# Mutations in a minibinder against a Paraburkholderia DUF3037 protein

The starting design was a helical minibinder of 69 residues, modelled against a DUF3037 domain-containing protein from Paraburkholderia.

Target sequence: MMKHACRYAIVRFMPYVETGEFANVGIVLMSPTAKYFGYRMLDRVRRVTAFFDELDPNIFRKARKTYLDEMTRIGSSIESAFVDAAKGPSANYAKFAFTELVKPRQAIMYADEERVILTDDPAEKLIELFDHYVGRVFATKAYQEREVER

Starting binder sequence: SDEERLRRYKRAARVFFYWAMGFTPRETEELMRQVPKDPDELEENVREWIRAAGLSPEEVAYLERLMRQ

The two are predicted to dock like this:
């Protein structure tokens, strides 16, 4: 079974620096051994506005769009590095680009610390990490399935 | 022996993660806790990582030597 080393970070949304309250809203993941870059972001704004019930939803949507645009730009650079081995050590460039994407920033949407994991399927792991950290599937899906019949 | 093979392949994997991929020592050891325990599987993984990483011929030669020592 082929394993791949991954770097990932949890994307967080903290609209009010005054309280420091945040929600986990995404996962970004890169694997130089699998030549993979991927991300998954919360689409449903209601998950955020249910906690921040005074928040204009467009604040979240704009922050997410800005972060997605940055991920697209950096992801293209990472994926180009995977294809062009003639540029030298593509894994080092991909690491640099990922670290720049996830480094601490003074923004309401930002990445948590870098973490590492081995997996046989980075794309599947991305979904598992999202379901765990953003969806909290472990706490609610099993309970909701027991409640699905009314 | 399989113990000697595991030792060589684990050393090669550490050097690959730390030196070739740029993981920190802490990150490298976290990854090492997750590598295959079977020497044949670990060898297959390390050789594929070395092949796929876009390393220079000198870097590849060094890592392959670690696999054989």
């Amino acid at each position: 079974m082929m394993k791949h080393a991954c770097r990932y970070a949890i994307v967080r949304f903290m609209p009010y620096v005054e309280t420091g309250e945040f929600a986990n809203v995404g996962i970004v993941l890169m694997s130089p051994t699998a030549k993979y870059f991927g991300y998954r972001m919360l689409d449903r704004v209601r998950r955020v506005t249910a906690f921040f019930d005074e928040l204009d939803p467009n604040i979240f949507r704009k922050a997410r769009k800005t972060y997605l645009d940055e991920m697209t730009r950096i992801g293209s650079s990472i994926e180009s590095a995977f294809v062009d081995a003639a540029k030298g050590p593509s894994a080092n460039y991909a690491k640099f680009a990922f670290t720049e994407l996830v480094k601490p920033r003074q923004a309401i949407m930002y990445a948590d610390e870098e973490r590492v994991i081995l997996t046989d399927d980075p794309a599947e792991k991305l979904i598992e990490l999202f379901d765990h950290y953003v969806g909290r599937v472990f706490a609610t899906k099993a309970y909701q399935e027991r409640e699905v019949e009314r | 022996s399989d113990e000697e093979r595991l030792r060589r392949y684990k050393r090669a994997a550490r050097v690959f993660f730390y030196w070739a991929m740029g993981f920190t020592p802490r990150e490298t050891e976290e990854l090492m806790r997750q590598v295959p325990k079977d020497p044949d599987e670990l060898e297959e993984n390390v050789r594929e990582w070395i092949r796929a990483a876009g390393l220079s011929p000198e870097e590849v030669a060094y890592l392959e030597r670690l696999m054989r020592q």

Binder helices 1 and 2 and their connecting loop lay against target strands bearing Ala5, Arg7 and Val116 to Leu118. Helix 1 also reached the target's helical Pro32, Thr33 and Ala91, while helix 3 ran alongside its N-terminus. All structures here were computed, and the outcomes reflect predictions, not measured affinities. Each candidate was made by mutating the best design so far and was compared with it.

## The strand face and its charged rim

Leu31Met altered a helix 2 residue that rested on target Ala5, Val116, Ile117 and Leu118. The candidate ranked lower. Methionine reached the same residues, so branched leucine may simply have fitted better than a flexible chain.

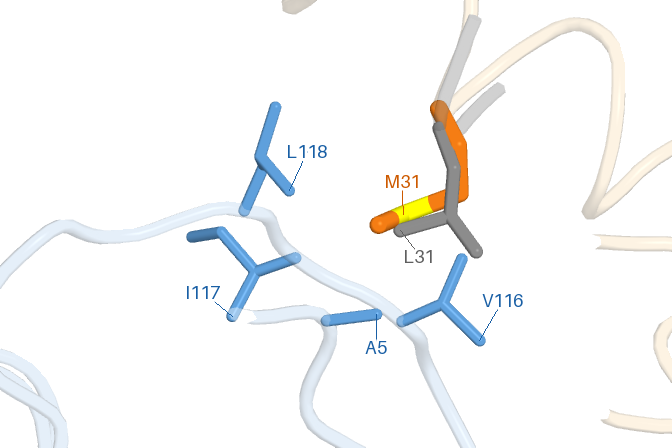
Leu31Met beside Ala5, Val116, Ile117 and Leu118, with the old side chain gray, the new one orange and target residues blue. Here and below, any dashes link polar atoms that lie close in one sampled model; only those that persist from model to model count as bonds in the text.

Met21Glu, in helix 1, replaced a side chain lying against target Pro32 and Ala91. It was predicted to improve binding and was kept. The backbone at position 21 now hydrogen-bonded to target Arg7, although binder Gly22 lost its bonds to Arg7 and Lys95, and binder Glu27 its salt bridge to Arg7. A negative charge probably suited this basic neighbourhood.

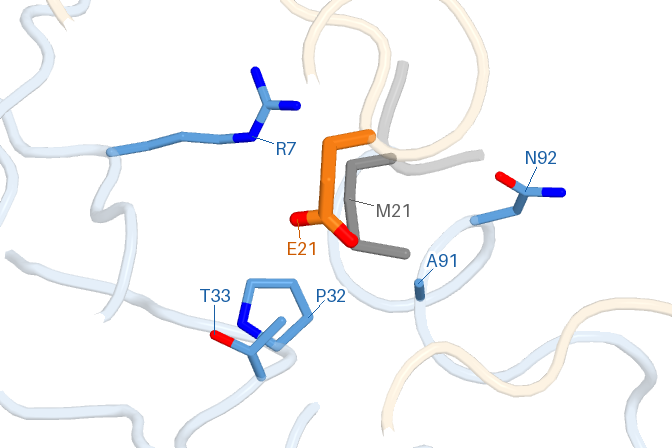
Met21Glu with target Arg7, Pro32, Thr33, Ala91 and Asn92.

Glu27Gln/Glu48Ala changed two acids: the first touched target Val116 and sat near the like charge of Glu114, and the second touched target Met2. The pair ranked higher and was carried forward. Gln27 hydrogen-bonded to Glu114, and Ala48 still met Met2. Relief of repulsion was a plausible cause, but neither mutation was tested alone.

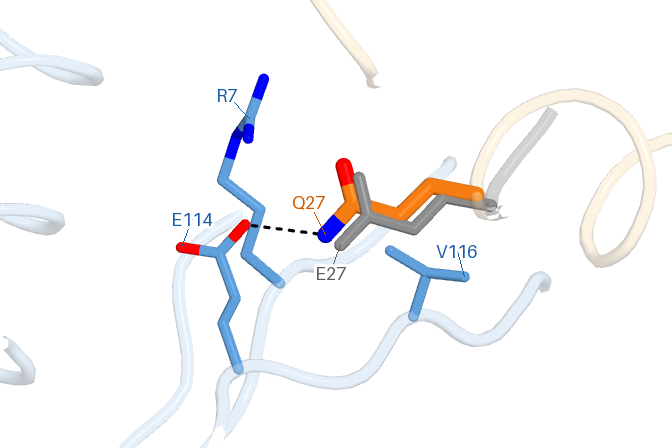
Glu27Gln with target Arg7, Glu114 and Val116.

Glu21Arg reversed the charge of a residue whose backbone bonded to target Arg7 and Lys95. This was predicted to be damaging. Arginine lay against Pro32 and Ala91, but the backbone bonds from binder positions 20 and 21 to Lys95 disappeared, consistent with a positive charge being unwelcome there.

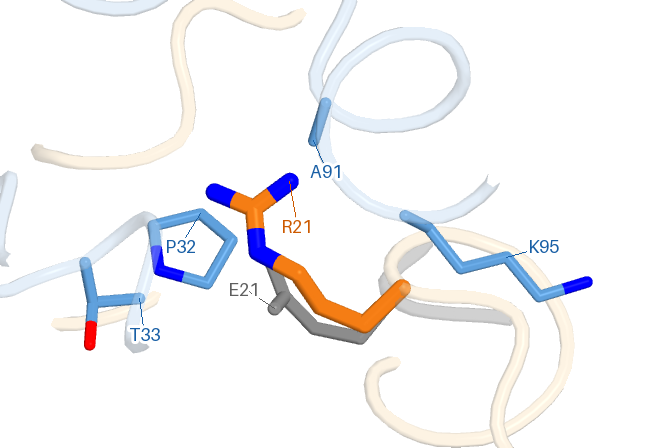
Glu21Arg with target Pro32, Thr33, Ala91 and Lys95.

Leu31Phe put a ring in place of the leucine covering target Ala5 and Val116 to Leu118. It ranked far lower. The ring kept those partners and binder Glu21 gained salt bridges, but binder Phe23 lost target Ala5 and binder Val35 lost target Leu118. The extra bulk probably displaced these neighbours.

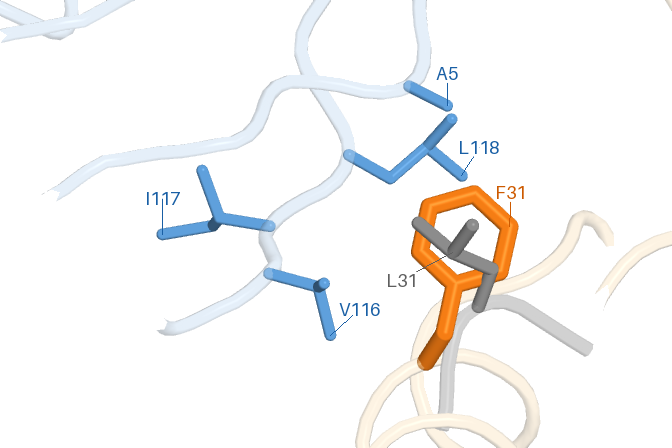
Leu31Phe with target Ala5, Val116, Ile117 and Leu118.

## The flanks of the interface

Glu59Trp changed a helix 4 residue with no lasting target contact. It was predicted to be tolerated, without gain, and was not kept. Tryptophan found no stable partner either.

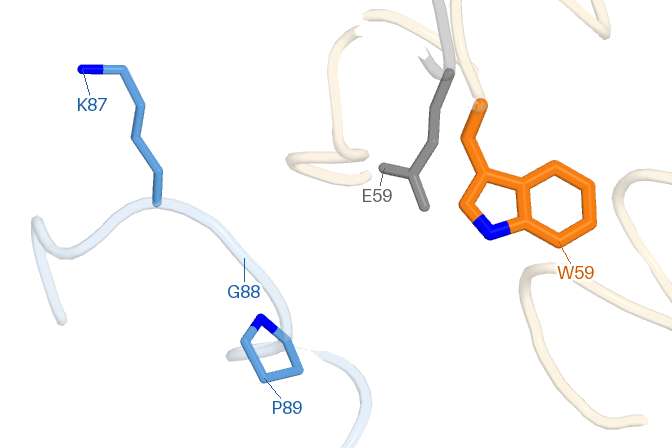
Glu59Trp with target Lys87, Gly88 and Pro89.

In Gln34Leu/Trp49Tyr, the original glutamine touched target Ile117 and Leu118 and hydrogen-bonded to the Leu118 backbone, while the tryptophan touched target Met2 and bonded to the Lys3 backbone. The combination was predicted to impair binding. Tyr49 preserved both interactions, whereas Leu34 kept its packing but could not supply the hydrogen bond. That loss may have mattered, though the two effects were not separated.

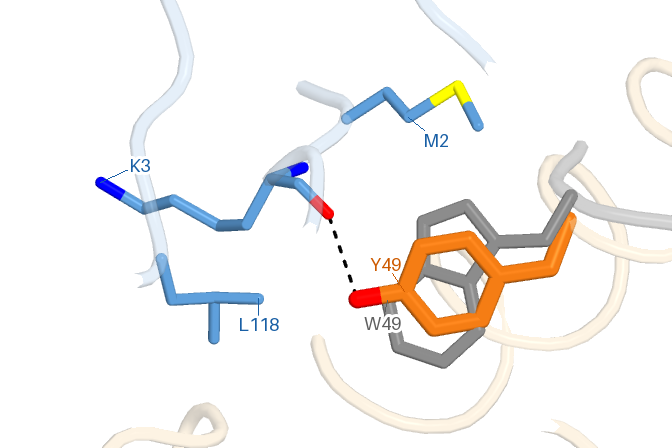
Trp49Tyr with target Met2, Lys3 and Leu118.

## Around target Ala5

Phe17Asp replaced a helix 1 ring that lay on target Ala5. The candidate ranked far lower. Aspartate made no lasting contact, and the binder shifted, bringing its Trp19 onto target Ala5 and Thr33 and losing backbone bonds to Arg7 and Lys95. A short, charged group was apparently a poor cover for this nonpolar spot.

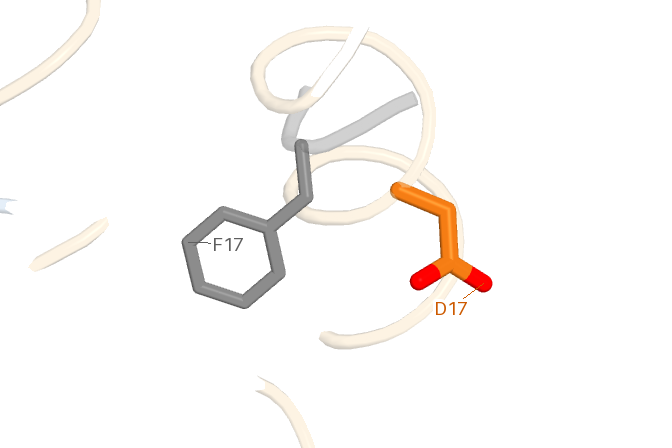
Phe17Asp, with the previous binder superimposed on the new pose.

Phe17Asn/Leu31Tyr changed two residues that both touched target Ala5, the leucine also spanning Val116 to Leu118. It was predicted to be severely damaging. No reliable binding arrangement emerged, so contacts could not be assigned. Either mutation could have contributed, given the earlier results with a polar residue at 17 and a ring at 31.

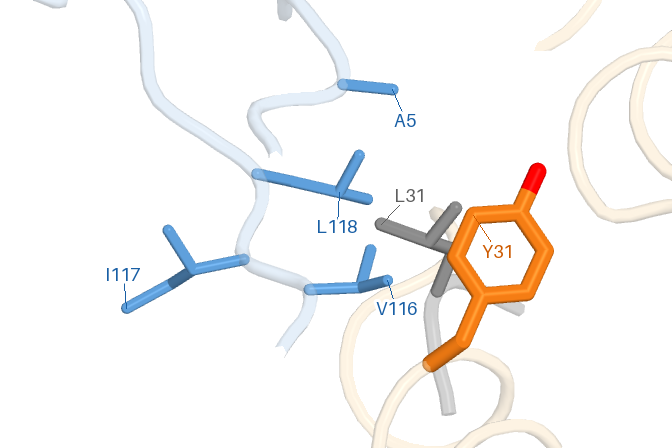
Leu31Tyr with target Ala5, Val116, Ile117 and Leu118.

Phe23Gln altered the loop residue that lay across target Ala5, Arg7 and Val116. Binding was predicted to be greatly impaired. Glutamine only grazed those residues, suggesting that the site needed a broad nonpolar surface.

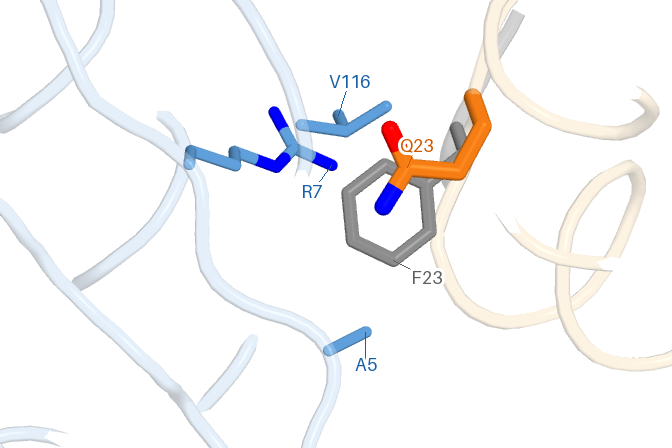
Phe23Gln with target Ala5, Arg7 and Val116.

Phe23Ile exchanged the same ring for a branched aliphatic side chain. It ranked lower, though by less than glutamine had. Isoleucine made only marginal contact, and binder Leu31 lost target Ala5. Hydrophobicity probably made up for part of the loss, but not for the ring's reach.

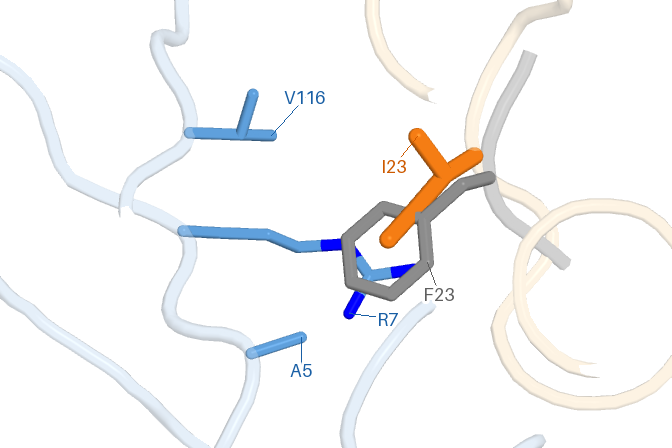
Phe23Ile with target Ala5, Arg7 and Val116.

## Along helix 3

Glu41Met changed a residue that by then only brushed target Met1 and Lys3. The candidate ranked about level and was set aside. Methionine formed no persistent contact, so the position seemed to contribute little.

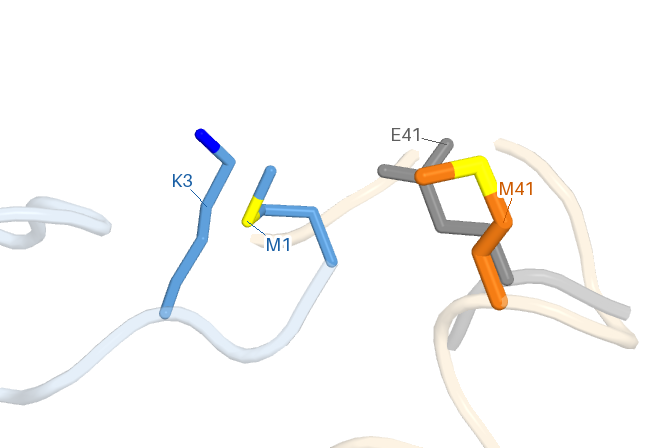
Glu41Met with target Met1 and Lys3.

Ala52Leu enlarged a small side chain touching target Thr33. It was predicted to be advantageous and was retained. Leucine stayed on Thr33, and binder Asn45 regained contact with target Met2. The larger side chain probably filled the available space better.

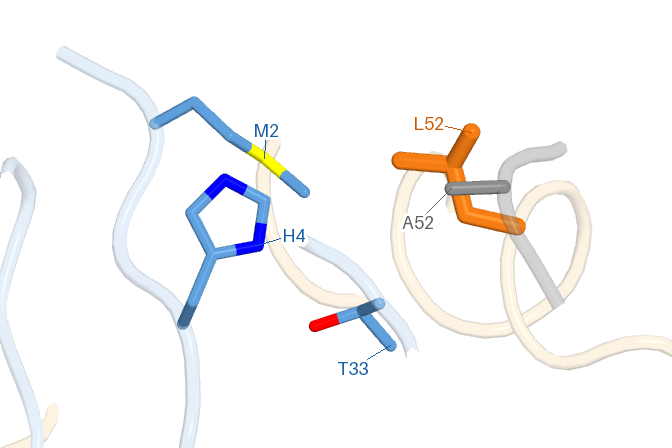
Ala52Leu with target Met2, His4 and Thr33.

Ala53Glu added a charge where alanine had scarcely reached target Thr33 and Ala91. This candidate ranked higher and became the best design so far. Glu53 formed a salt bridge with target Lys95. Binder Glu21 also gained one with target Arg7 and touched Pro32, while the binder's Leu52 backbone bonded to target Lys35. Charge pairing along this basic rim likely explained the gain.

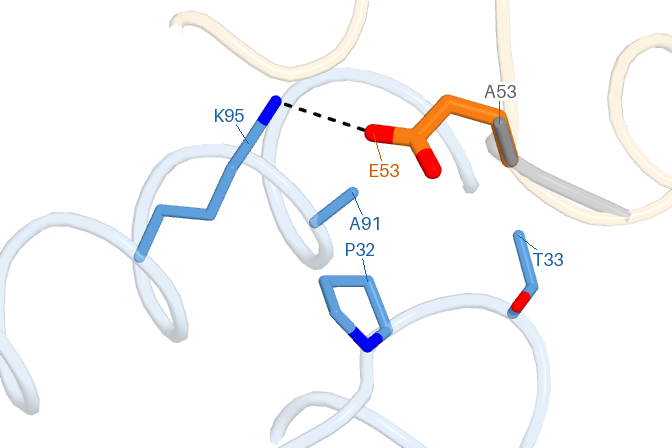
Ala53Glu with target Pro32, Thr33, Ala91 and Lys95.

## Helices 1 and 2 and their connecting loop

Phe23Glu placed an acid where the ring met target Ala5, Arg7 and Val116. It was predicted to be highly damaging, and no dependable pose was obtained. Even with Arg7 nearby, a charge apparently could not substitute for nonpolar packing.

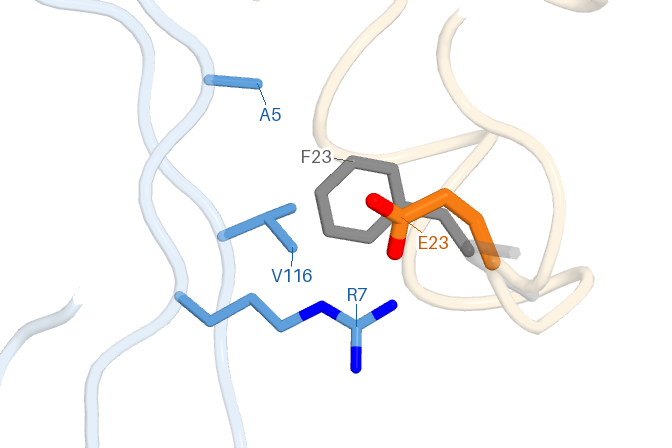
Phe23Glu with target Ala5, Arg7 and Val116.

Glu30Ala shortened a helix 2 side chain resting on target Val116. The ranking hardly moved, and the mutation was not adopted. Alanine largely gave up the contact, which therefore appeared dispensable.

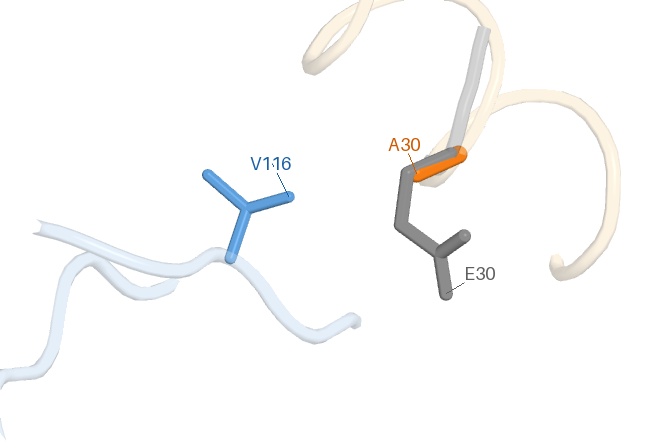
Glu30Ala with target Val116.

Phe16Leu changed a helix 1 residue that now only skimmed target Thr33. It was predicted to impair binding. Leucine had no stable target contact, and binder Glu21, Asn45 and Trp49 lost their packing against target Pro32, Met2 and Thr33, respectively. The ring may have helped hold those binder residues in place.

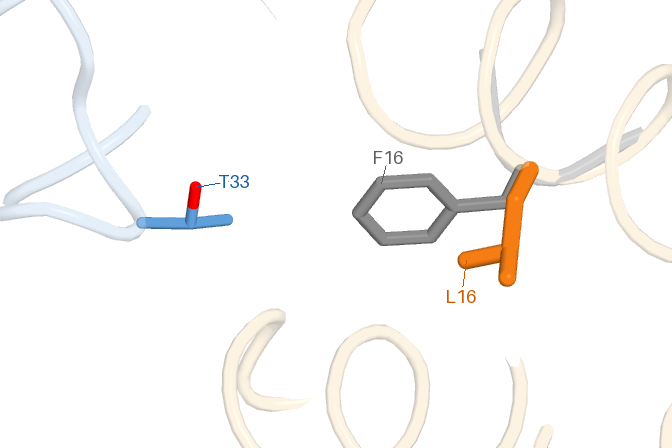
Phe16Leu with target Thr33.

Gln27Leu replaced a residue that hydrogen-bonded to target Glu114 and touched Val116. It was predicted to be tolerated, with no advantage, so glutamine stayed. Leucine lay against both residues, suggesting that the hydrogen bond was not essential.

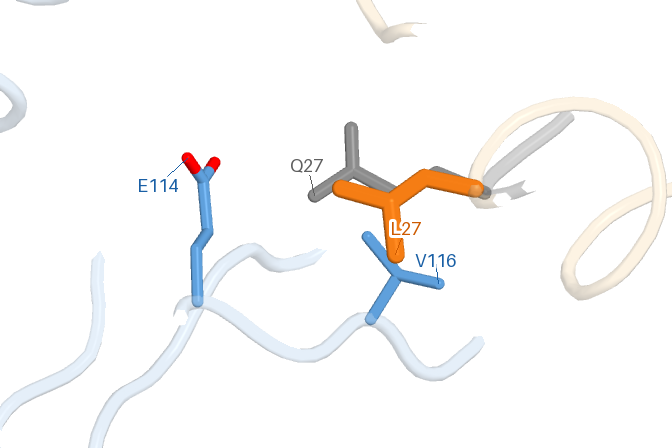
Gln27Leu with target Glu114 and Val116.

## The resulting complex

The best design overall carried Met21Glu/Glu27Gln/Glu48Ala/Ala52Leu/Ala53Glu. It ranked far higher than the starting design, and its interface was predicted with confidence.

Final binder sequence: SDEERLRRYKRAARVFFYWAEGFTPRQTEELMRQVPKDPDELEENVRAWIRLEGLSPEEVAYLERLMRQ

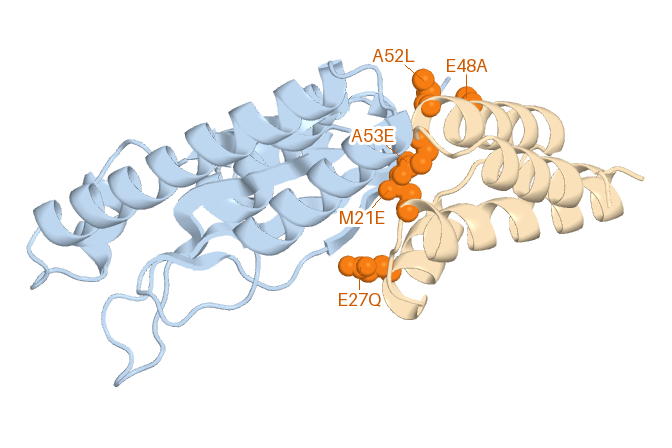
The final complex, with the target pale blue, the binder pale orange and side chains that differ from the start as orange spheres.

## What the predictions favored

The predictions favored a closely fitted nonpolar centre over target Ala5 and Val116 to Leu118, supplied by binder Phe17, Phe23 and Leu31. Polar replacements at 17 or 23 fared very poorly, and isoleucine could not match the ring at 23. At 31, leucine was preferred to both methionine and phenylalanine.

Around that centre, they favored acids at binder positions 21 and 53, facing target Arg7 and Lys95, and disfavored arginine at 21. Leucine at 52 suited target Thr33. Either glutamine or leucine served at 27, beside target Glu114, although the benefit of removing the acid was seen only together with Glu48Ala. Phe16 was worth keeping despite little direct contact, as was the pair Gln34 and Trp49, which hydrogen-bonded to the target backbone. The substitutions tried at binder positions 30, 41 and 59 made little predicted difference.